The difficulty at this site is its mixture of chemistries. Acidic side chains sit close to aromatic and greasy ones, and the neighbouring loops expose backbone that wants hydrogen-bonding partners. A binder has to answer the charges without giving up nonpolar contact, and here it must do so with two helices.

The target is archease from Cyanophyceae, possibly one domain of it, and the binder is a 63-residue minibinder. Structures and outcomes alike are computed here, and none of them is measured.

Target sequence: MQPSDYSESGFEEIDHTADWSYRVWATSLEELFIQAALALFTLAGIQLVREIQVRREIQLHGVDYESLLVAWLNELLYLRESENLGFNRFEILALDAENLKVLMSGAPIHHWTKFIKAVTYHNLSINKTDRGFETTLVLDV

Starting binder sequence: MSEAEREARRRALRNRRIYSWDFILNVARELREAGDASEKNRERLERVFAYYVKKYLEVKALE

Folding the sequences together gives this model.
């Protein structure tokens, strides 16, 4: 289902493609990063344990905004694999073309429906729009 | 920074997926497979590869 009016920030899975991908849009780069991360957990069908709250602070360095985004999303997948953690709240503490610092809140995962192996660099571009920013992310499943 | 703090930082850096050899090999695979992708994306992958090789070597040097 595609809404007839897009919210100022959001995400949606792209249907009927050979690749599994999703579109993200937002009014700021910080919100674009947040929506991209929220989308990742939503597409995987991840449900978190309610009684336990976990916080992590991550600082990453990269070469541009696109590479930072991919690096962060893959780190989230790694935390799922190595610690069985998912996250549903994010606060961007610092973001520029080479640096990301983010505080993340979440919990252990008790259920998921789809396995995402990695987020790829395939045709990745963060584009400036009249509404802010948008990008399409291609997943390796 | 104390030596204990330096050691804790080194351990944290070693444990990041993006600073691992496996991540670098995956970037190399994407670069090899990007033959007819846009020139901009290929150039990004080249910069990403070089950057993470450098970071891997810097992390190894902390040991």
């Amino acid at each position: 289902m595609q809404p007839s009016d897009y919210s100022e920030s959001g995400f949606e899975e792209i249907d009927h493609t050979a690749d599994w991908s999703y579109r993200v849009w937002a009014t700021s780069l910080e919100e674009l990063f947040i929506q991209a991360a929220l989308a990742l957990f939503t597409l995987a069908g991840i449900q978190l344990v309610r009684e336990i709250q976990v916080r992590r602070e991550i600082q990453l360095h990269g070469v541009d905004y696109e590479s930072l985004l991919v690096a962060w999303l893959n780190e989230l997948l790694y935390l799922r694999e190595s610690e069985n953690l998912g996250f549903n709240r994010f606060e961007i503490l610092a973001l520029d073309a080479e640096n990301l610092k983010v505080l993340m809140s979440g919990a252990p995962i008790h259920h998921w429906t789809k396995f995402i192996k990695a987020v790829t660099y395939h045709n990745l571009s963060i584009n400036k729009t009249d509404r802010g920013f948008e990008t399409t992310l291609v997943l390796d499943v | 920074m104390s030596e204990a703090e330096r050691e804790a930082r080194r351990r944290a850096l070693r444990n990041r997926r993006i600073y691992s050899w496996d991540f670098i090999l995956n970037v190399a695979r994407e670069l090899r497979e990007a033959g007819d992708a846009s020139e901009k994306n290929r150039e990004r992958l080249e910069r990403v590869f070089a950057y993470y090789v450098k970071k891997y070597l810097e992390v190894k040097a902390l040991e």

In the starting model, binder helix 1 places R17 against target Y78, I18 against L60 and A71, and R29 in a salt bridge with D140. Binder E30 packs on T120 and Y121 and hydrogen-bonds to the backbone of Y121. On helix 2, N41 also bonds to that backbone. R44 pairs with D64 and E66 and reaches the backbone of L124, while R47 pairs with D64. L45 and V48 pack on Y121, Y51 covers H61, G62 and V63, and Y52 bonds to the backbone of H61.

Each mutant below is compared with the reference, meaning the best design so far. The starting binder is the first reference.

### Mutant 1: Y19L + V27A

Under the Y19L + V27A variant, interaction with the target is predicted to be disfavoured. Both positions are on helix 1, where Y19 makes only slight contact with target H61 and V27 only slight contact with Y121. The mutant has no reliably modelled pose, so its new contacts can't be read. Both changes trim side-chain bulk, which may weaken the helix's nonpolar face, but the pair doesn't show which one matters. The reference stays.

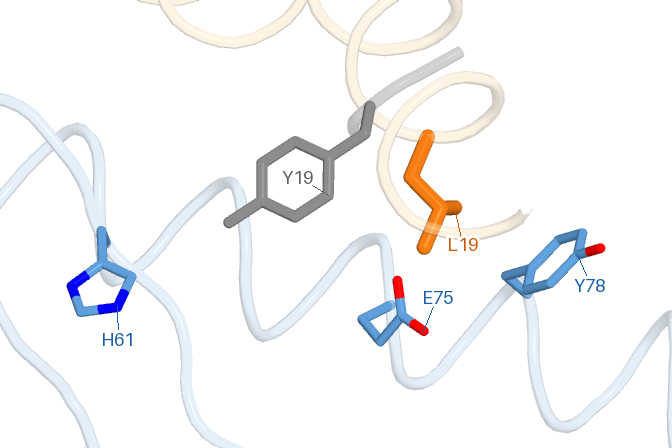
Close-up of Y19L laid onto the earlier design's pose, with the old side chain gray, the new one orange and target residues H61, E75 and Y78 blue. Only one of the repeated predictions is pictured each time, with dashes for its possible hydrogen bonds; the description keeps to bonds found in a majority of the models.

### Mutant 2: I18Y + Y51F

According to the structural model, I18Y + Y51F leaves predicted binding to the target about unchanged. On helix 1, residue 18 keeps L60, gives up A71, and gains packing and a hydrogen bond with target E75. Nearby R17 forms a salt bridge with E75 too. On helix 2, F51 covers the same H61, G62 and V63 as Y51 does, so the tyrosine hydroxyl is probably dispensable there. Why the added polar contacts bring no predicted gain is not clear from the model. The reference stays.

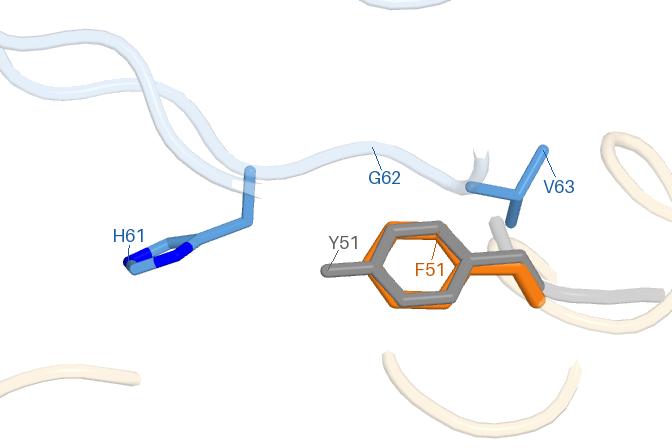
Close-up of Y51F, with target residues H61, G62 and V63.

### Mutant 3: N41Q + Y51L

Next to the reference, the N41Q + Y51L variant is predicted to bind the target better. Both positions are on helix 2. Q41 keeps the side-chain hydrogen bond to the backbone of target Y121, as expected from a residue with the same amide group. L51 still packs on H61, G62 and V63, trading an aromatic ring for a smaller greasy chain. K55 now packs on H61, while R47 loses its salt bridge with D64. These contacts don't clearly account for the gain, and the two changes aren't separated. This mutant becomes the new reference.

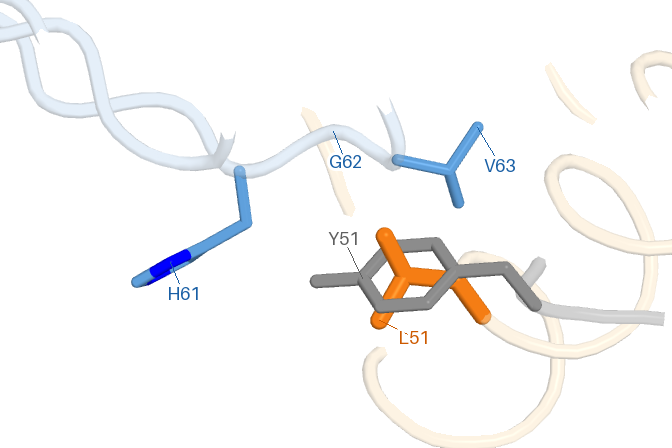
Close-up of Y51L, with target residues H61, G62 and V63.

### Mutant 4: R16K + I18L

Binding-wise, the R16K + I18L variant is predicted to be about unchanged. Both residues are on helix 1. Position 16 has no lasting contact with the target as either arginine or lysine, and the swap keeps its positive charge. I18 only grazes target L60 in this reference, whereas L18 packs on L60 and E75. Isoleucine and leucine are equally greasy and equal in size, which may be why so little changes. The reference stays.

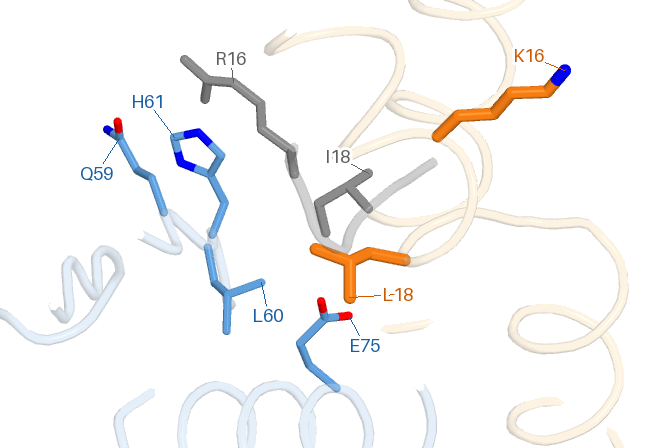
Close-up of I18L and R16K, with target residues Q59, L60, H61 and E75.

### Mutant 5: R16M + R47L

After R16M + R47L, the binder is predicted to hold on to the target more loosely than the reference does. M16, on helix 1, gains packing on target L77 and Y78. On helix 2, R47 starts out packed on V63 and hydrogen-bonded to its backbone. L47 has only light contact with H61, G62, V63, S67 and Y121, and the whole binder sits differently. Leucine can't make a side-chain hydrogen bond, which may contribute, though the two changes arrive together. The reference stays.

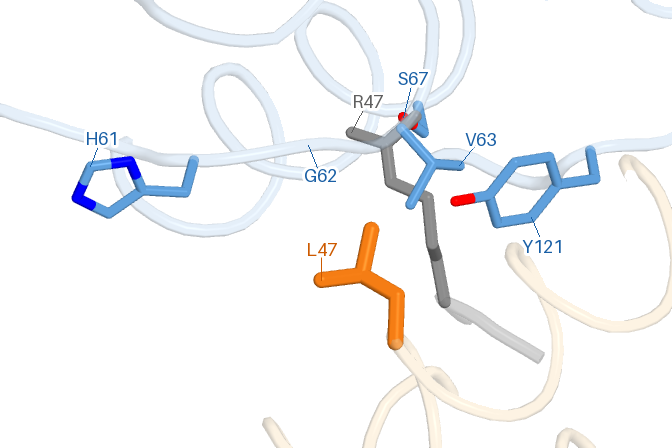
Close-up of R47L, with the old binder laid onto the new pose and target residues H61, G62, V63, S67 and Y121.

### Mutant 6: L25E

Under the L25E variant, interaction with the target is predicted to be essentially unaffected. Position 25 is on helix 1 but has no lasting contact with the target, either as leucine or as glutamate. Even a switch from greasy to negatively charged therefore has little at the interface to disturb. The reference stays.

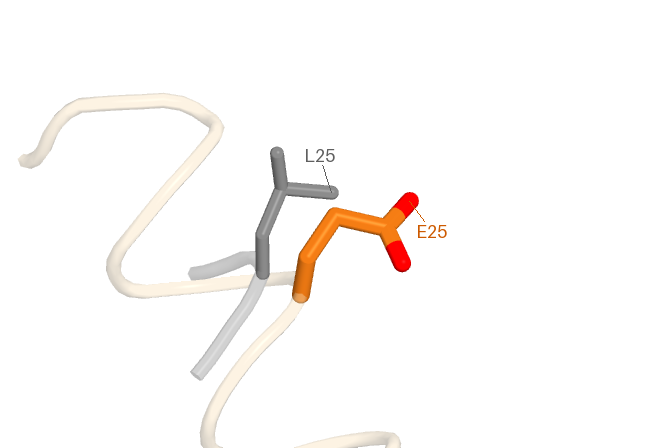
Close-up of L25E, where no target residue is close enough to be drawn.

### Mutant 7: F23I + R44A

According to the structural model, F23I + R44A greatly decreases predicted binding to the target. F23, on helix 1, packs on target N74. R44, on helix 2, does much more: it forms salt bridges with D64 and E66, packs on both and on Y121, and hydrogen-bonds to the backbone of L124. No trustworthy pose emerges for the mutant. Alanine has neither charge nor reach, so two target acids probably lose their partner, although F23I may also contribute. The reference stays.

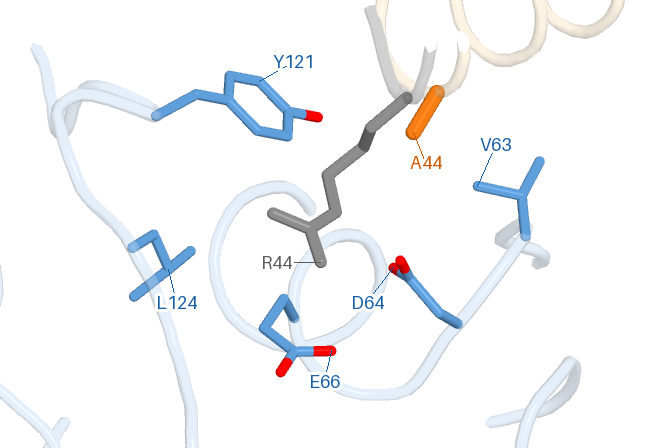
Close-up of R44A laid onto the earlier design's pose, with target residues V63, D64, E66, Y121 and L124.

### Mutant 8: L45I + V48I

Next to the reference, the L45I + V48I variant is predicted to bind the target worse. L45 and V48 are neighbours on helix 2, and both pack on target Y121. The mutant's pose is too uncertain to show what replaces those contacts. All the side chains involved are nonpolar, so a difference in shape against the tyrosine is a likelier cause than polarity. The pair leaves open which position is more sensitive. The reference stays.

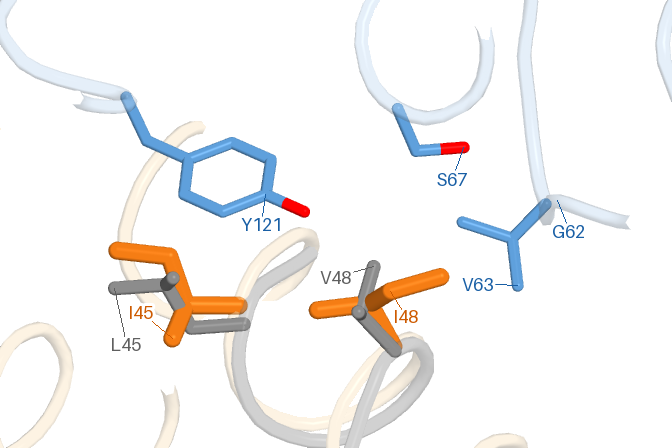
Close-up of V48I and L45I, with target residues G62, V63, S67 and Y121.

### Mutant 9: R17N + F23M

Binding-wise, the R17N + F23M variant is predicted to be improved. Both positions are on helix 1. R17 only grazes target E75 in the reference, while N17 packs on Y78. F23 packs on N74, a contact that M23 doesn't hold steadily. N15 also gains a side-chain hydrogen bond to the backbone of Q59. Contacts are both won and lost, so they don't settle which change helps. This mutant becomes the new reference.

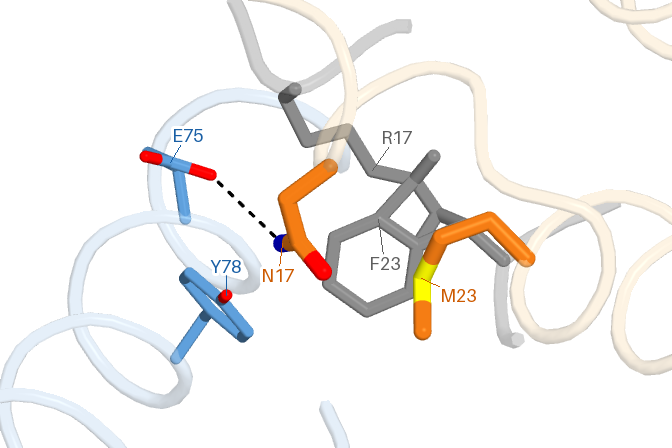
Close-up of R17N and F23M, with the old binder laid onto the new pose and target residues E75 and Y78.

### Mutant 10: E30L + K55L

After E30L + K55L, the binder is predicted to hold on to the target far more loosely than the reference does. E30, near the end of helix 1, packs on target T120 and Y121 and hydrogen-bonds to the backbone of Y121. L30 keeps only the packing on Y121, since leucine can't form that bond. On helix 2, L55 packs on H61, which K55 merely grazes. The pose shifts, and the contacts from N15 to Q59 and from N17 to Y78 disappear. Losing the glutamate is a plausible cause, but K55L isn't ruled out. The reference stays.

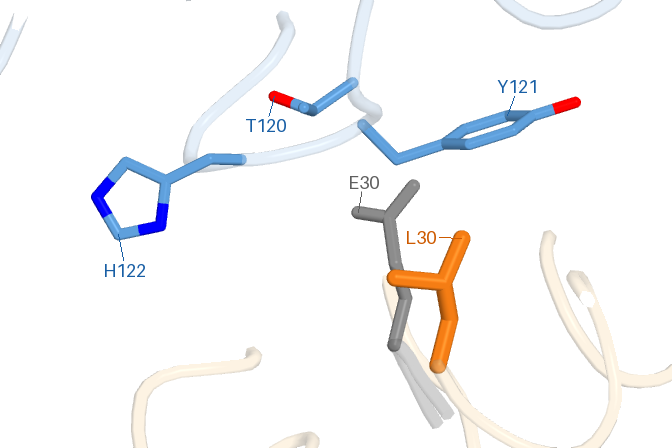
Close-up of E30L, with target residues T120, Y121 and H122.

### Mutant 11: R47Y + V48L

Under the R47Y + V48L variant, interaction with the target is predicted to be strongly disfavoured. On helix 2, R47 packs on target V63 and hydrogen-bonds to its backbone, and V48 packs on Y121. The model gives no dependable placement for the mutant, so the new contacts are unknown. Tyrosine replaces a flexible, charged chain with a rigid ring, which may fit poorly here, but V48L could be equally to blame. The reference stays.

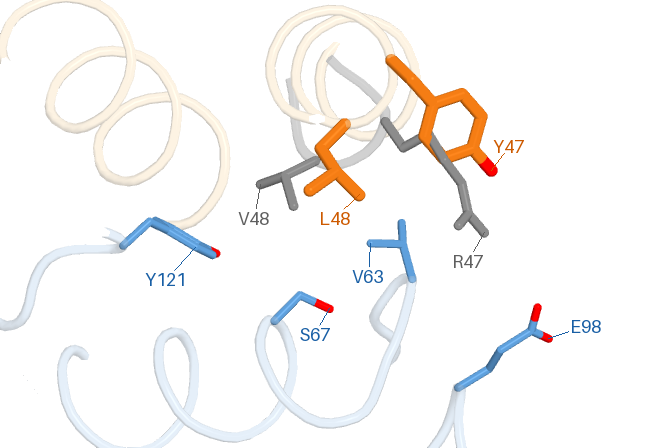
Close-up of R47Y and V48L laid onto the earlier design's pose, with target residues V63, S67, E98 and Y121.

### Mutant 12: N17R

According to the structural model, N17R greatly increases predicted binding to the target. The change restores the starting arginine on helix 1 while keeping M23. N17 packs on target Y78, whereas R17 itself has no lasting contact. Its neighbours gain instead: R16 forms a salt bridge with E75 and packs on Y78, and Y19 hydrogen-bonds to the backbone of N74. N15 loses Q59, and I18 loses L60 and E75. Added positive charge near an acidic residue may help, though the benefit is indirect. This mutant becomes the new reference.

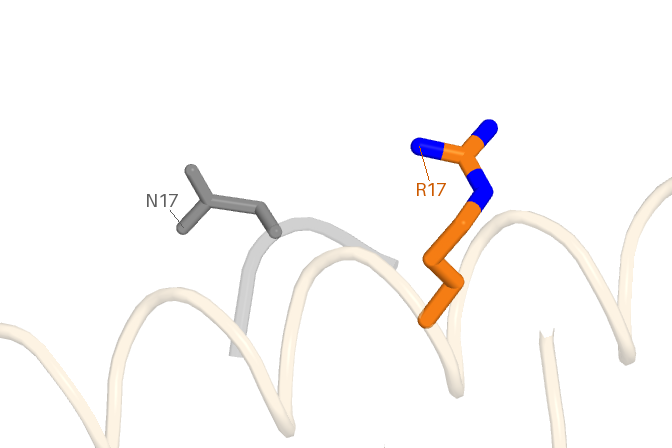
Close-up of N17R, with the old binder laid onto the new pose; no target residue is close enough to be drawn.

### Mutant 13: E30K

Next to the reference, the E30K variant is predicted to bind the target far worse. On helix 1, E30 packs on target T120 and Y121 and hydrogen-bonds to the backbones of Y121 and H122. K30 leaves that loop, packs on V63 and D64, and forms a salt bridge with D64 in a different pose. Reversing the charge probably draws the side chain towards the acid and away from the loop. As a single change, this ties the predicted loss to position 30. The reference stays.

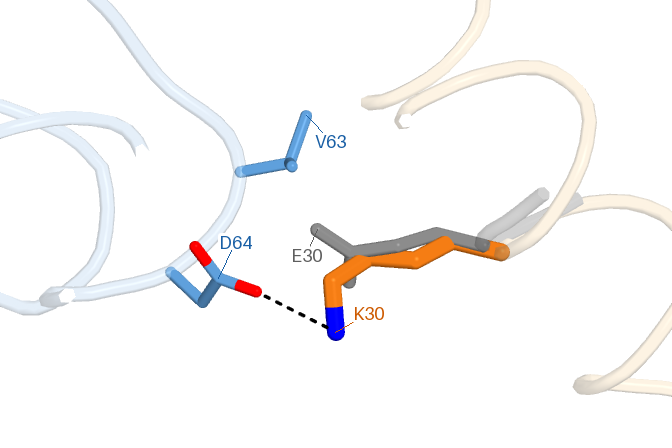
Close-up of E30K, with the old binder laid onto the new pose and target residues V63 and D64.

### Mutant 14: R44S + L51P

Binding-wise, the R44S + L51P variant is predicted to be severely impaired. Both positions are on helix 2. R44 pairs with target D64 and E66, packs on both and on S67, and bonds to the backbone of L124; S44 keeps only a hydrogen bond to D64. L51 packs on H61, and P51 has no steady contact. The pose shifts, costing R29 its salt bridge with D140, while Y19 and V27 pick up packing on L77 and Y121. Serine's lack of charge and proline's poor fit within a helix are both plausible causes, and they can't be separated. The reference stays.

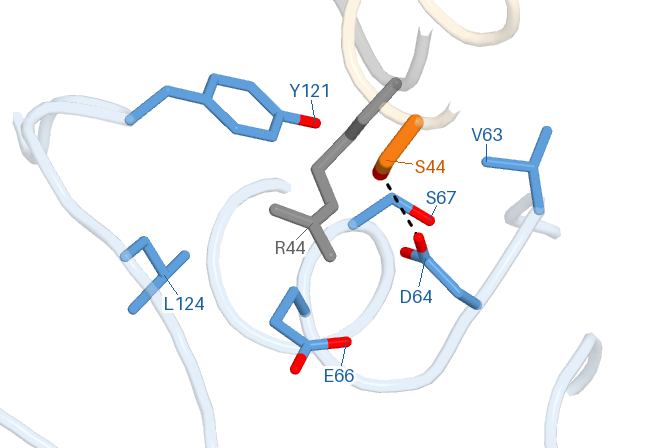
Close-up of R44S, with target residues V63, D64, E66, S67, Y121 and L124.

### Mutant 15: Y19F + S20L

After Y19F + S20L, the binder is predicted to hold on to the target more tightly than the reference does. On helix 1, Y19 packs on target Y78 and hydrogen-bonds to the backbone of N74. F19 gives up that bond but packs on N74, E75 and Y78. The backbone of R16 also gains a hydrogen bond to Y78. Position 20 has no lasting contact before or after. Phenylalanine keeps the ring without the polar hydroxyl, which may favour packing, though S20L isn't tested alone. This mutant becomes the new reference.

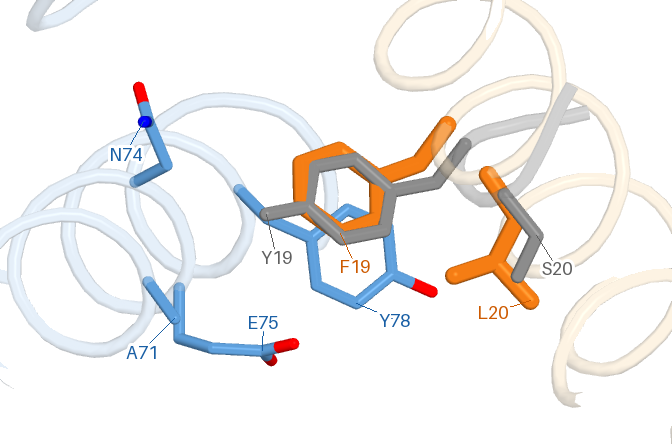
Close-up of Y19F and S20L, with target residues A71, N74, E75 and Y78.

### Mutant 16: F19S + Q41K

Under the F19S + Q41K variant, interaction with the target is predicted to be strongly disfavoured. On helix 1, F19 packs on target N74, E75 and Y78, while S19 reaches only Y78. On helix 2, Q41 hydrogen-bonds to the backbone of Y121, while K41 merely grazes N123 and L124. R29 loses D140, and E30 loses its packing on T120. Serine is small and polar where an aromatic ring had been, a likely weakness, but Q41K may share the cost. The reference stays.

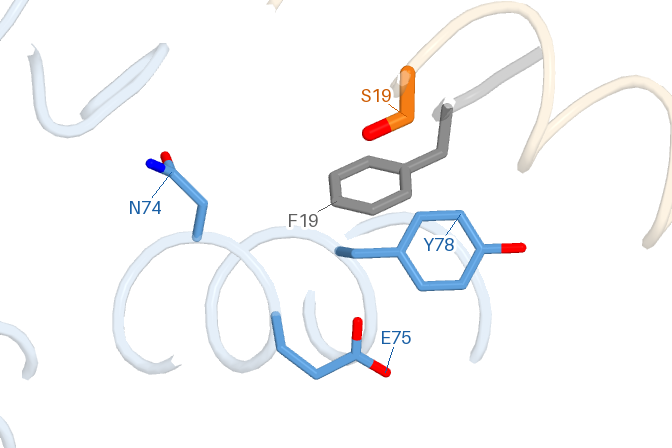
Close-up of F19S, with target residues N74, E75 and Y78.

### The best design

The Y19F + S20L mutant is the overall best, and its predicted binding is far better than that of the starting binder. It differs from the start by Y19F, S20L, F23M, N41Q and Y51L.

Final binder sequence: MSEAEREARRRALRNRRIFLWDMILNVARELREAGDASEKQRERLERVFALYVKKYLEVKALE

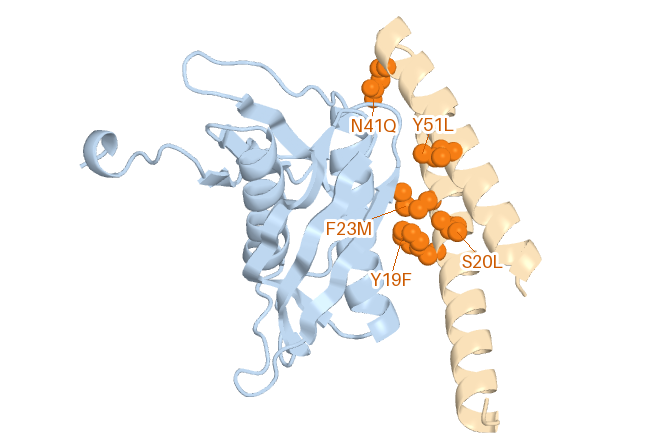
The whole final complex, with the target pale blue, the binder pale orange and the side chains that differ from the start shown as orange spheres.

### What this target wants from a binder

The predictions favour positive charge facing the target's acids. R44 sits against D64 and E66, and both mutants that remove it fall far behind, though each carries a second change. R47 also looks worth keeping: leucine and tyrosine both appear in losing pairs, and in the final model it pairs with E98. Near E75, arginine at 17 is clearly preferred to asparagine with M23 in place, even though R16 makes the salt bridge.

The loop around Y121 wants hydrogen-bonding side chains. Glutamate at 30 has the firmest support, since lysine alone is predicted to be far worse. An amide at 41 suits the backbone of Y121, with glutamine in a winning pair and lysine in a losing one.

Nonpolar contact matters as well. Position 19 seems to want an aromatic ring, as leucine and serine both appear in losing pairs. L45 and V48 are best left alone against Y121. Position 51 accepts phenylalanine or leucine beside H61 and G62, while proline is a poor prospect. Methionine at 23 is preferred to phenylalanine: it is the only difference between mutants 3 and 12, and mutant 12 is predicted to bind better.

Positions 18 and 25 look tolerant in the changes tried. What to avoid is removing or reversing charge at 30 and 44, or reshaping the side chains that meet Y121.